# Mutational analysis of a minibinder against precorrin-6A synthase

The target was precorrin-6A synthase (deacetylating) from Actinomycetota.

Target sequence: MREGSYQEDVRSWHGQRLDLYEGLIADELADGEVGAFLVWGDPALYDSTLRILDQVAERGAVEFQVEVVPGISSVQVLAARFRIALHGIGAPVHITTGRLLAAEGWPPGAGDVIVMLDGSCAFTTVDPEGVDLYWGAYLGTPDEILVSGPLAQVSDEVQRVRAEARERKGWMFDTYLLRRRVD

Starting minibinder sequence: QPRLPPPPKPITDEEVERVRALFQRRFPDLTVTARRAKNSPSTLLVRLEGDDGSSLTIILPPIDGDFDDYDYDGGQFPIPFDDNGNLYIYRV

Backbone model:
Amino acid sequence: MREGSYQEDVRSWHGQRLDLYEGLIADELADGEVGAFLVWGDPALYDSTLRILDQVAERGAVEFQVEVVPGISSVQVLAARFRIALHGIGAPVHITTGRLLAAEGWPPGAGDVIVMLDGSCAFTTVDPEGVDLYWGAYLGTPDEILVSGPLAQVSDEVQRVRAEARERKGWMFDTYLLRRRVD
Amino acid sequence: QPRLPPPPKPITDEEVERVRALFQRRFPDLTVTARRAKNSPSTLLVRLEGDDGSSLTIILPPIDGDFDDYDYDGGQFPIPFDDNGNLYIYRV
Repeated sequence: MREGSYQEDVRSWHGQRLDLYEGLIADELADGEVGAFLVWGDPALYDSTLRILDQVAERGAVEFQVEVVPGISSVQVLAARFRIALHGIGAPVHITTGRLLAAEGWPPGAGDVIVMLDGSCAFTTVDPEGVDLYWGAYLGTPDEILVSGPLAQVSDEVQRVRAEARERKGWMFDTYLLRRRVD
Repeated sequence: QPRLPPPPKPITDEEVERVRALFQRRFPDLTVTARRAKNSPSTLLVRLEGDDGSSLTIILPPIDGDFDDYDYDGGQFPIPFDDNGNLYIYRV
């Protein structure tokens, strides 16, 4: 795959999505009607709906208003299931993707790293010493799967469980927290 | 390299009816209709109408991939219901 061709395909695909949303608003909603885009979790986290709607508004070809109803993200469900806070008192929490964790490593200064959109179990690239994993798949649904423990001890189990679930369902949505112990 | 999402497939009549029925079961007091969008056979529109004439159109486009952030090779669009008909609804 040539990089230039890939970048052209991504731009074309994005332009098609923009045209799609504009057409849906223009052609499928009468003036005064309300349309609702459903998102998994909350639109603030790794969802393109708000970005695309901003670009449609910037074009100025259709006039509409946007209201965002906050949702319960997978991050919030994860914290609730394990009965944990996402960070220490006065401490930051870092939210990243599996790709960025694998490519750039543990974020400097972070004690707590939330990882979303992980296609390759990026926790396997992390030095497991002193690190706890809190992992959840299909959070908030009846198919929810939870595994936690010291990363060195649970890494193989999570990889196996994730692969089996992905094969069975045909897709995988997981979220996890890596916590560096401060003992 | 991140994968590009698969090209969206047209929604079948069976899928339209399945989703309509899920919404109707969840909202038994509303009139629920569903159809493909005119210019996007991969986009589902679900119209919820109350007895008072109020309405809401739920728009279910094909899954939007930020190609760098998704490992997705599943279905045409997310189903907003679990197997028991529980619904997650967020308005944008």

All structures and binding effects described here were computed, and none was measured.

## Ile58Val

Variant Ile58Val was predicted to behave as a binder equivalent to the starting design. Ile58, in the binder's third strand, rested against Leu38 in a strand of the target. Valine kept this contact with one carbon fewer, suggesting that the smaller branched side chain was sufficient. The starting sequence remained the working design.

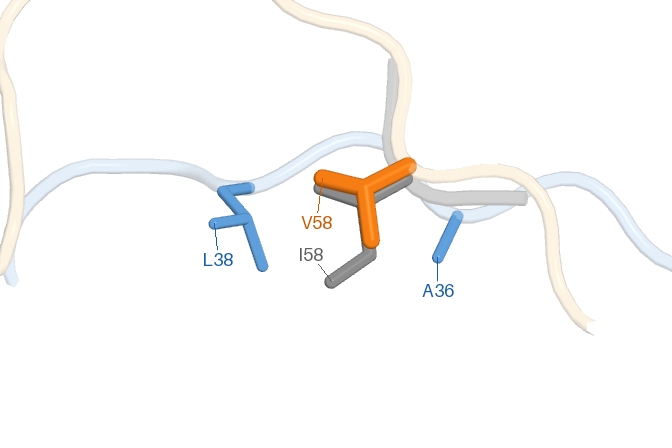
Ile58Val beside target Ala36 and Leu38, with the old side chain in gray, the new one in orange and target residues in blue. In every panel, a dashed line is a polar contact in that particular model; the discussion ignores those that don't recur across predictions.

## Arg91Phe

Taken on its own, Arg91Phe appeared binding-neutral in the predictions. Arg91, in the binder's fourth strand, had no persistent contact with the target, whereas phenylalanine reached target Leu38. An aromatic ring suits a leucine surface, and binder Phe77 also gained a contact with target Trp171, yet these additions brought no clear advantage. The mutation was not kept.

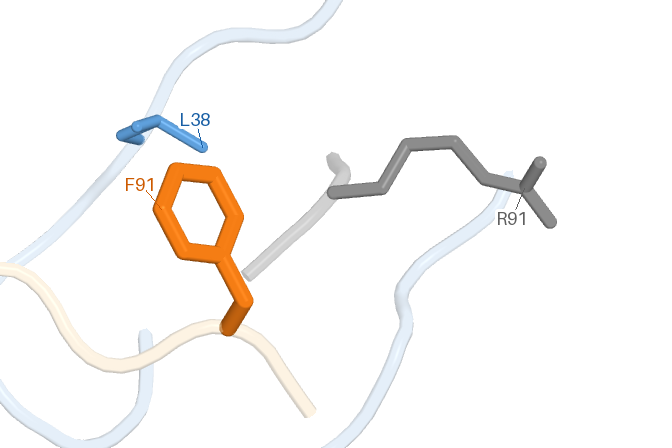
Arg91Phe near target Leu38, with the old binder superimposed on the new pose.

## Gly65Pro/Phe67Pro

In the Gly65Pro/Phe67Pro variant, predicted recognition of the target was improved over the working design. Both positions lay in the long loop after the binder's third strand. Gly65 had only grazed target Trp13, while Pro65 settled against target Leu117 and Phe173. Pro67 preserved the phenylalanine's contact with target Trp13, added target Val10 and formed a backbone hydrogen bond to target Arg99. The pose shifted, and binder Asp66 gained a hydrogen bond to target His14.

Proline restricts the backbone and presents a compact nonpolar ring, so the pair may have held the loop in a shape suited to this hydrophobic surface. Neither mutation could be credited separately. The double mutant became the working design.

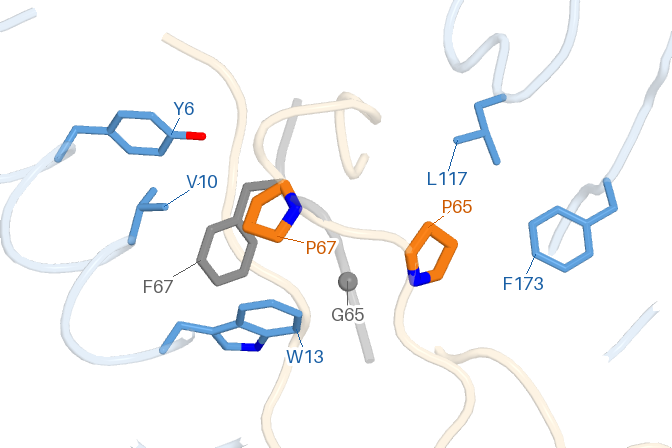
Gly65Pro/Phe67Pro with target Tyr6, Val10, Trp13, Leu117 and Phe173.

## Pro61Lys/Ile63Met

Introducing Pro61Lys/Ile63Met into the binder lowered its predicted affinity for the target. Pro61, at the start of the long loop, had lain against target Tyr21 and Phe37. Lysine still touched Tyr21 and hydrogen-bonded to it, but lost Phe37. Met63 retained the isoleucine's contacts with target Trp40 and Phe173. The binder moved, and its Pro62 lost a backbone hydrogen bond to target Arg17. A flexible, charged residue seemed a poor replacement for proline at this aromatic site, although the paired mutations left the cause uncertain. Both were discarded.

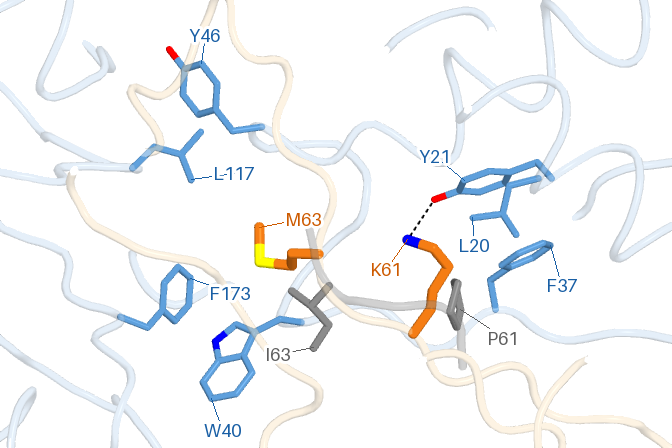
Pro61Lys/Ile63Met among target residues including Tyr21, Phe37, Trp40 and Phe173.

## Asn39Arg/Ile63Met

There was reason to expect that Asn39Arg/Ile63Met made binding neither stronger nor weaker. Position 39, in a binder loop, only brushed target Asp27 and Glu28 with either side chain, so arginine's positive charge found no steady partner. Met63 stayed on target Trp40 but no longer reached target Phe173. The working design was unchanged.

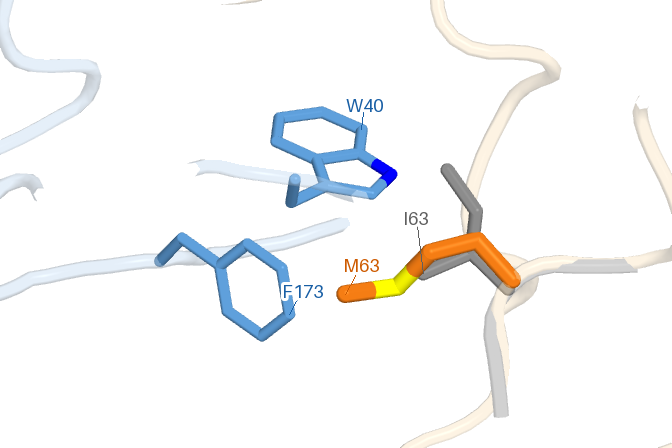
The Ile63Met mutation of this variant, with target Trp40 and Phe173.

## Ile63Met/Tyr88Leu

Ile63Met/Tyr88Leu appeared inconsequential for predicted binding. Met63 kept target Trp40 and exchanged target Phe173 for Leu38 and Val39. In the binder's fourth strand, Tyr88 had touched target Thr141 and Pro142, whereas leucine made no lasting contact. Binder Asp64 also lost its salt bridge to target Arg17. The lost contacts may have contributed little, or the methionine may have compensated for them. Neither mutation was carried forward.

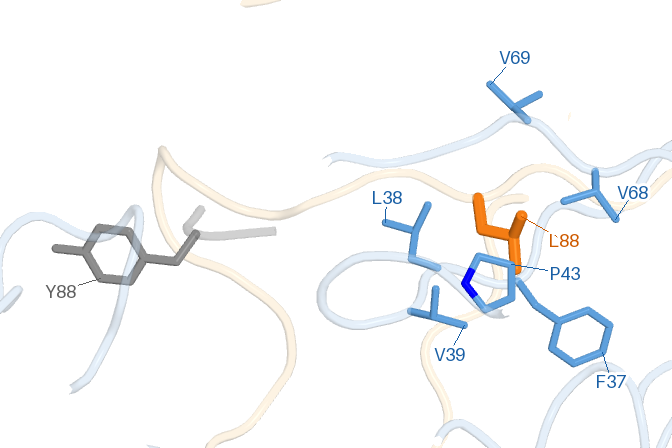
Tyr88Leu near target Phe37, Leu38, Val39 and Val69, with the old binder superimposed on the new pose.

## Pro2Ile/Arg47Glu

Variant Pro2Ile/Arg47Glu behaved as a compromised binder in the calculations. Near the binder's amino terminus, Pro2 had contacted target Tyr6 and Arg99, and isoleucine kept only Tyr6. In the binder's second strand, Arg47 had formed a salt bridge with target Glu33, and glutamate put a negative charge beside that same carboxylate. Turning attraction into repulsion was a plausible cause, though the change at position 2 could also have contributed. The variant was set aside.

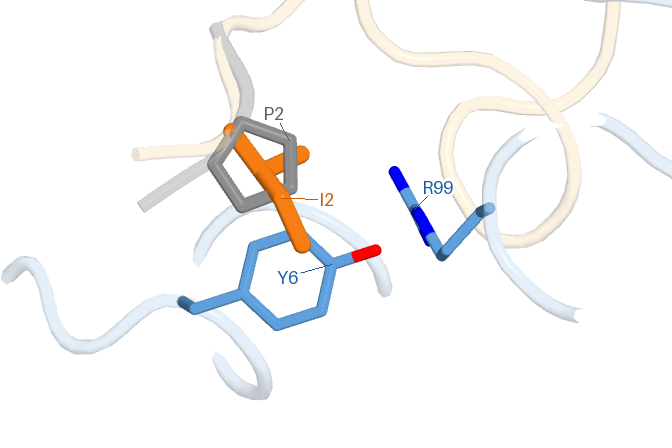
Pro2Ile with target Tyr6 and Arg99.

## Leu60Ile

Taken on its own, Leu60Ile appeared neutral for modelled binding. Both isomers, at the end of the binder's third strand, made hydrophobic contact with target Leu38. New hydrogen bonds appeared elsewhere, including one from binder Lys38 to the backbone of target Asp27, without an evident benefit. The working design kept its leucine.

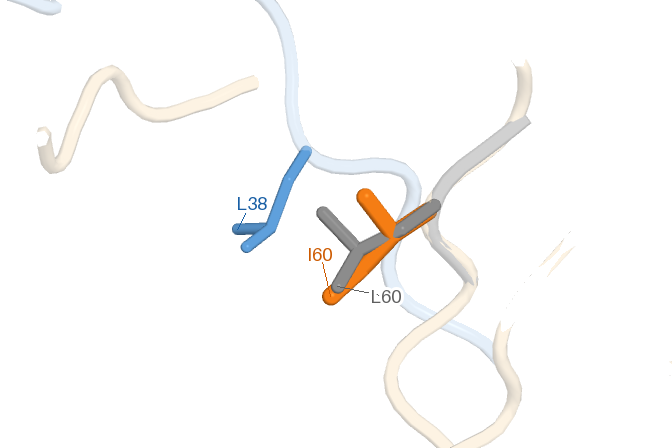
Leu60Ile against target Leu38.

## Asn86Lys

In the Asn86Lys variant, computed recognition of the target was improved over the working design. Asn86, in the binder's fourth strand, had made no stable contact. Lys86 lay against target Leu38 and formed backbone hydrogen bonding with target Val69, while binder Gly85 paired with the backbone of target Val39. Farther along, binder Tyr88 now sat on target Ala36 and Val69. In the third strand, binder Leu56 gained target Gly35, and binder Ile59 gained target Leu24 while losing its backbone bond to target Leu38.

Lysine formed no salt bridge here. Its long aliphatic stem, and its greater tolerance of an extended backbone than asparagine, may instead have helped the fourth strand pair with the target. Asn86Lys joined the two prolines in the working design.

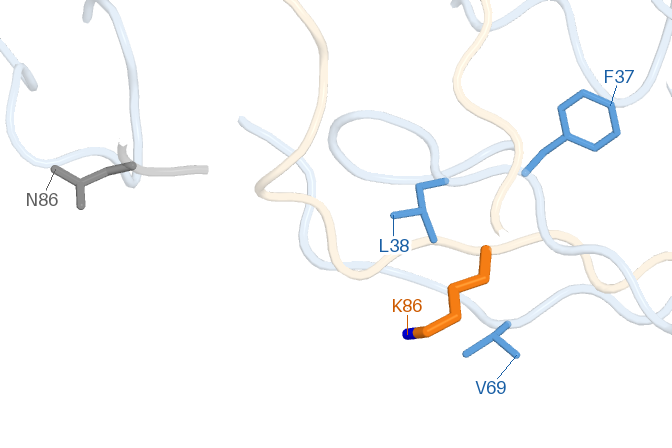
Asn86Lys with target Phe37, Leu38 and Val69, with the old binder superimposed on the new pose.

## Leu60Ile with Lys86 present

Introducing Leu60Ile into the updated binder lowered its predicted affinity for the target. Isoleucine again touched target Leu38, but this time the pose shifted. Binder Ile58 lost its own contact with that leucine, and the recently gained contacts of binder Leu56 with target Gly35 and binder Ile59 with target Leu24 disappeared. Branching close to the backbone, tolerated earlier, may have been harder to accommodate once the fourth strand lay against the same target residue. Leu60 was retained.

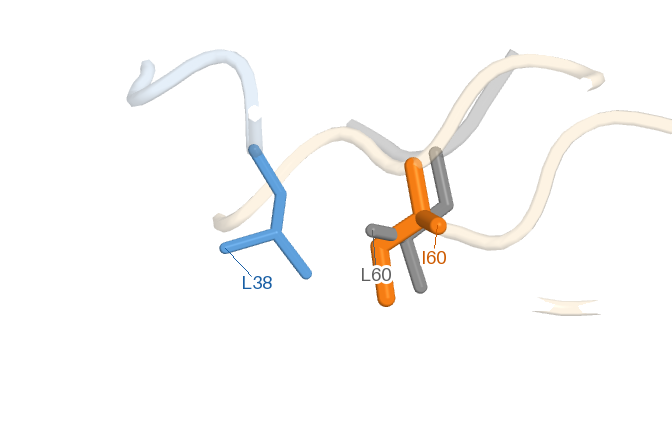
Leu60Ile beside target Leu38 in the binder carrying Lys86.

## Ile63Met

There was reason to expect that Ile63Met alone left binding about as strong as before. Methionine occupied the same site as isoleucine, against Trp40 and Phe173 in the target's loops, although binder Ile89 lost contact with target Gly35. This aromatic surface seemed to accept either a branched or an unbranched hydrophobic side chain. The mutation was not adopted.

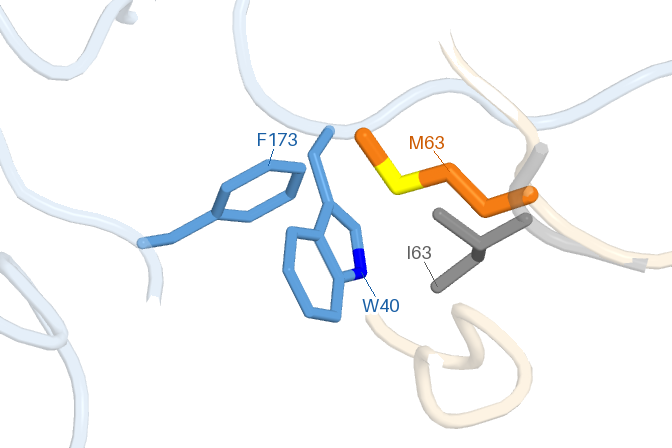
Ile63Met against target Trp40 and Phe173.

## Thr43Val

Thr43Val appeared detrimental to predicted binding. Thr43, in the loop before the binder's second strand, touched Leu24 on a target helix. Valine, similar in shape but lacking the hydroxyl, reached both Leu24 and target Leu20. Although that chemistry looked suitable locally, the pose changed: binder Pro62 moved onto target Leu38, Val39 and Trp40, while binder Leu4, Leu56 and Ile59 each lost a contact. The rearrangement may have cost more than the added packing supplied, and threonine was kept.

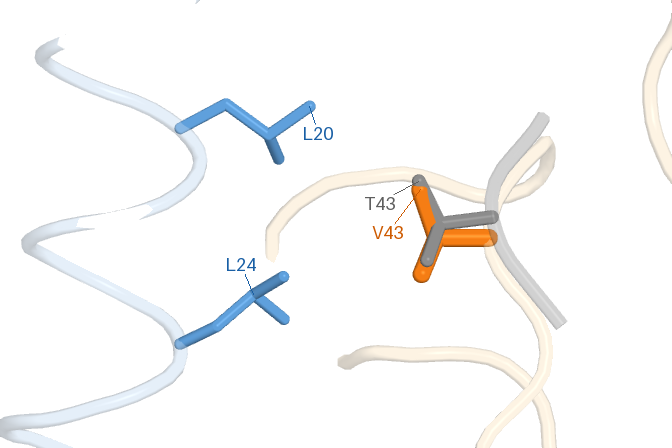
Thr43Val with target Leu20 and Leu24.

## Asn39Arg/Ile63Met with Lys86 present

Variant Asn39Arg/Ile63Met was predicted to be a binder equivalent to the working design. In this background, binder Asn39 already hydrogen-bonded to target Asp27, and arginine replaced that bond with a salt bridge. Met63 preserved the contacts with target Trp40 and Phe173. Exchanging one polar interaction for another apparently offered little, and the pair was again left out.

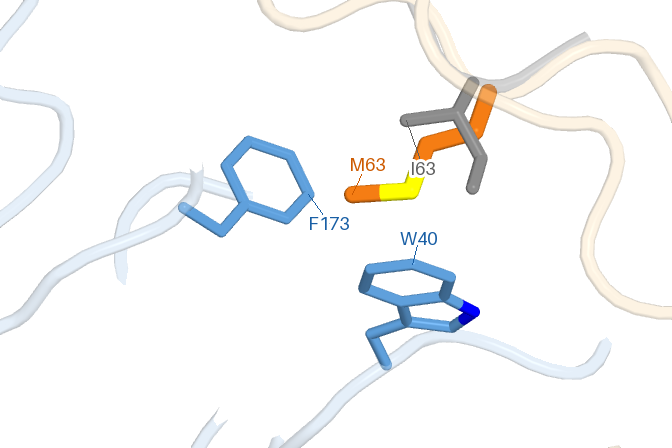
Ile63Met, one of the paired mutations, beside target Trp40 and Phe173.

## Pro61Lys

Taken on its own, Pro61Lys appeared to disfavor binding in the model. As before, lysine hydrogen-bonded to target Tyr21 but gave up target Phe37, the pose shifted, and binder Pro62 lost its backbone bond to target Arg17. Here the lysine's positive charge also lay close to that arginine. Because Ile63Met alone had been neutral, the result pointed to Pro61Lys as the likely liability in the earlier double mutant. Proline, which probably supplied both aromatic packing and a defined loop entry, stayed in place.

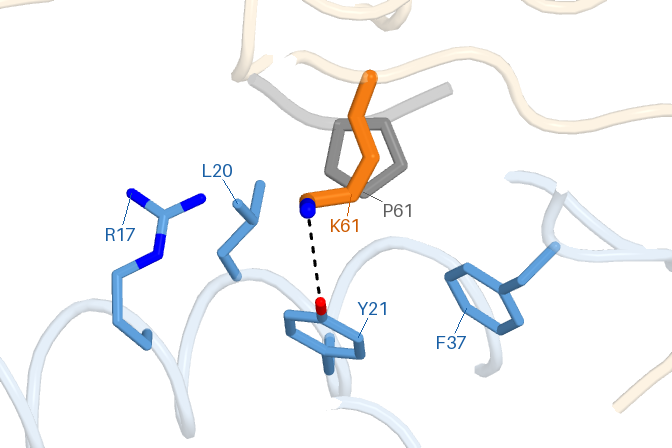
Pro61Lys with target Arg17, Leu20, Tyr21 and Phe37.

## Arg35Lys/Ile63Met

In the Arg35Lys/Ile63Met variant, predicted recognition of the target was poorer than in the working design. Lysine, in the binder's first strand, preserved the arginine's salt bridge to target Glu28, while Met63 kept target Trp40 but lost Phe173. The pose shifted, and binder Gly85 no longer paired with target Val39. The neutrality of Ile63Met alone implicated Arg35Lys or the combination, but with the salt bridge intact, the local contacts offered no clear explanation. Neither mutation was kept.

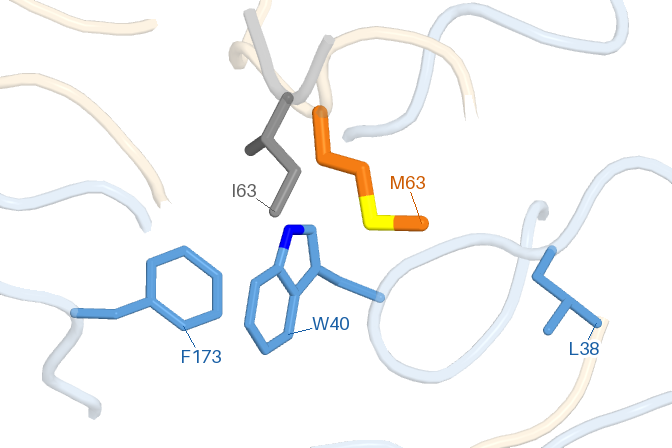
The Ile63Met half of this variant, with target Leu38, Trp40 and Phe173.

## Ser40Met/Tyr88Arg

Introducing Ser40Met/Tyr88Arg into the binder sharply lowered its predicted affinity. Ser40, in a binder loop, had only skimmed target Leu20, whereas methionine contacted both Leu20 and target Tyr21. Tyr88 had covered target Ala36 and Val69 and paired with the backbone of target Glu67. Arginine lost all of these interactions and lay against target Trp40 in an altered pose.

Position 88 had tolerated leucine before Lys86 was introduced, when it occupied a different site. A charged residue may now have dislodged the fourth strand from its nonpolar seat, although the bulkier Met40 could also have displaced the binder. The working design was retained.

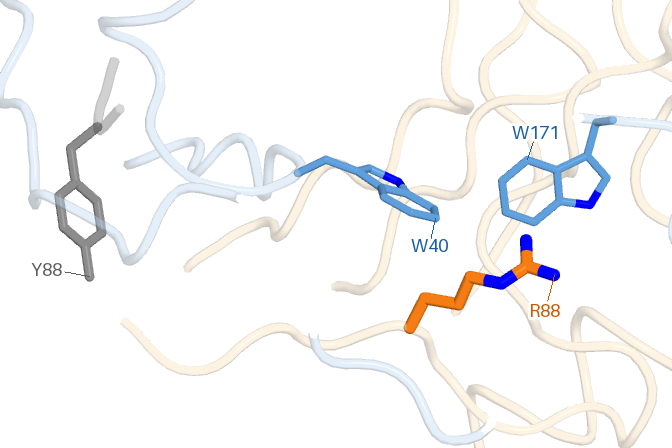
Tyr88Arg with target Trp40 and Trp171, with the old binder superimposed on the new pose.

## Pro67Asp

There was reason to expect that Pro67Asp made binding much weaker. Aspartate lost the proline's packing against target Val10 and Trp13, along with the backbone hydrogen bond to target Arg99, and made only glancing contact with target Leu117. The pose shifted, and binder Tyr88 returned to target Thr141 and Pro142. Both phenylalanine and proline had engaged Trp13, suggesting that this site favored a nonpolar ring over a small charged group. Pro67 was kept.

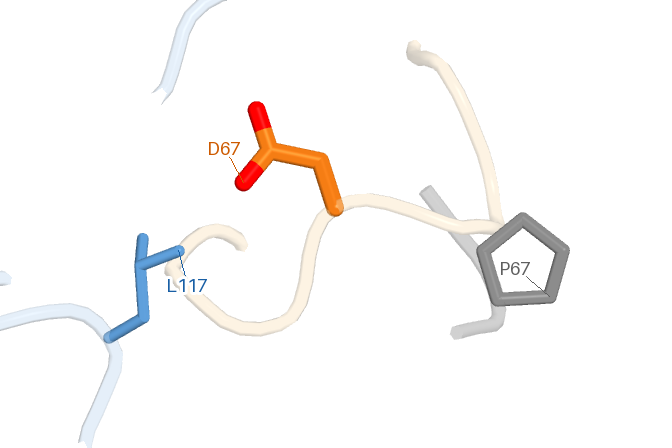
Pro67Asp near target Leu117, with the old binder superimposed on the new pose.

## Tyr70Thr

Tyr70Thr appeared detrimental to computed binding. Tyr70, in the binder's long loop, had rested on target Leu117. Threonine gave up that packing, and the position instead made a backbone hydrogen bond to target Arg99. Binder Gln1, Leu56 and Ile59 also lost contacts. The short polar side chain probably could not replace the ring's hydrophobic surface, and the mutation was dropped.

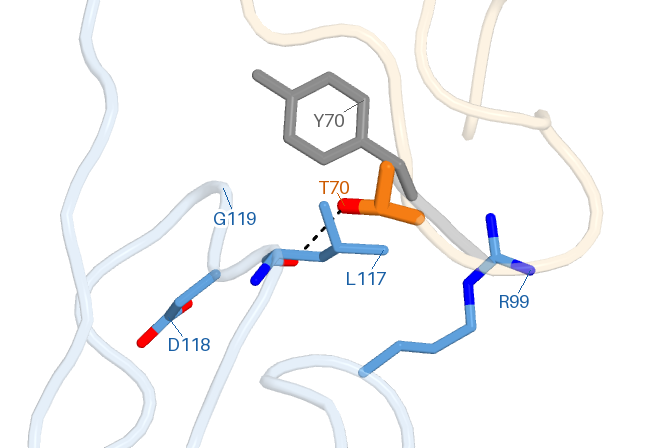
Tyr70Thr with target Arg99, Leu117, Asp118 and Gly119.

## The final design and the target's preferences

The best design was Gly65Pro/Phe67Pro/Asn86Lys. It was predicted to bind far better than the starting minibinder, with a confidently modelled interface.

Final sequence: QPRLPPPPKPITDEEVERVRALFQRRFPDLTVTARRAKNSPSTLLVRLEGDDGSSLTIILPPIDPDPDDYDYDGGQFPIPFDDNGKLYIYRV

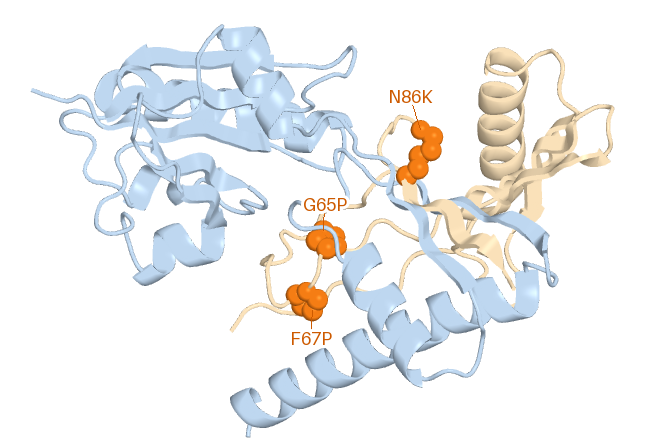
The final complex, with the target in pale blue, the binder in pale orange and the mutated side chains as orange spheres.

The predictions favored a binder that paired its strands with the target's backbone and covered the adjoining hydrophobic surface. Binder Thr57 and Ile59 paired along target Val34 to Ala36, while binder Gly85 through Val92 ran along target Gly32 to Gly41 and Glu63 to Val69. Within that stretch, the preferred arrangement had long-chained Lys86 on target Leu38, aromatic Tyr88 on target Ala36 and Val69, and aliphatic Leu87 and Ile89 against target Phe37, Leu53 and Val66.

In the binder's long loop, the predictions favored nonpolar rings: Pro61 at target Tyr21 and Phe37, Pro67 (introduced with Pro65) at target Val10 and Trp13, and Tyr70 at target Leu117. Binder position 63 accepted isoleucine or methionine. The best design also set binder Arg35 and Arg47 opposite target Glu28 and Glu33, and binder Asp66, Asp71 and Asp73 opposite target Arg51, Arg99 and Arg166.

The predictions argued against charge at binder positions 61 and 67, and a small polar residue at 70. Less certainly, because these mutations came in pairs, they disfavored glutamate at binder position 47, arginine at 88 and lysine at 35. Even the conservative Thr43Val and, with Lys86 present, Leu60Ile were disfavored, so preserving the overall pose appeared to matter more than adding a local contact.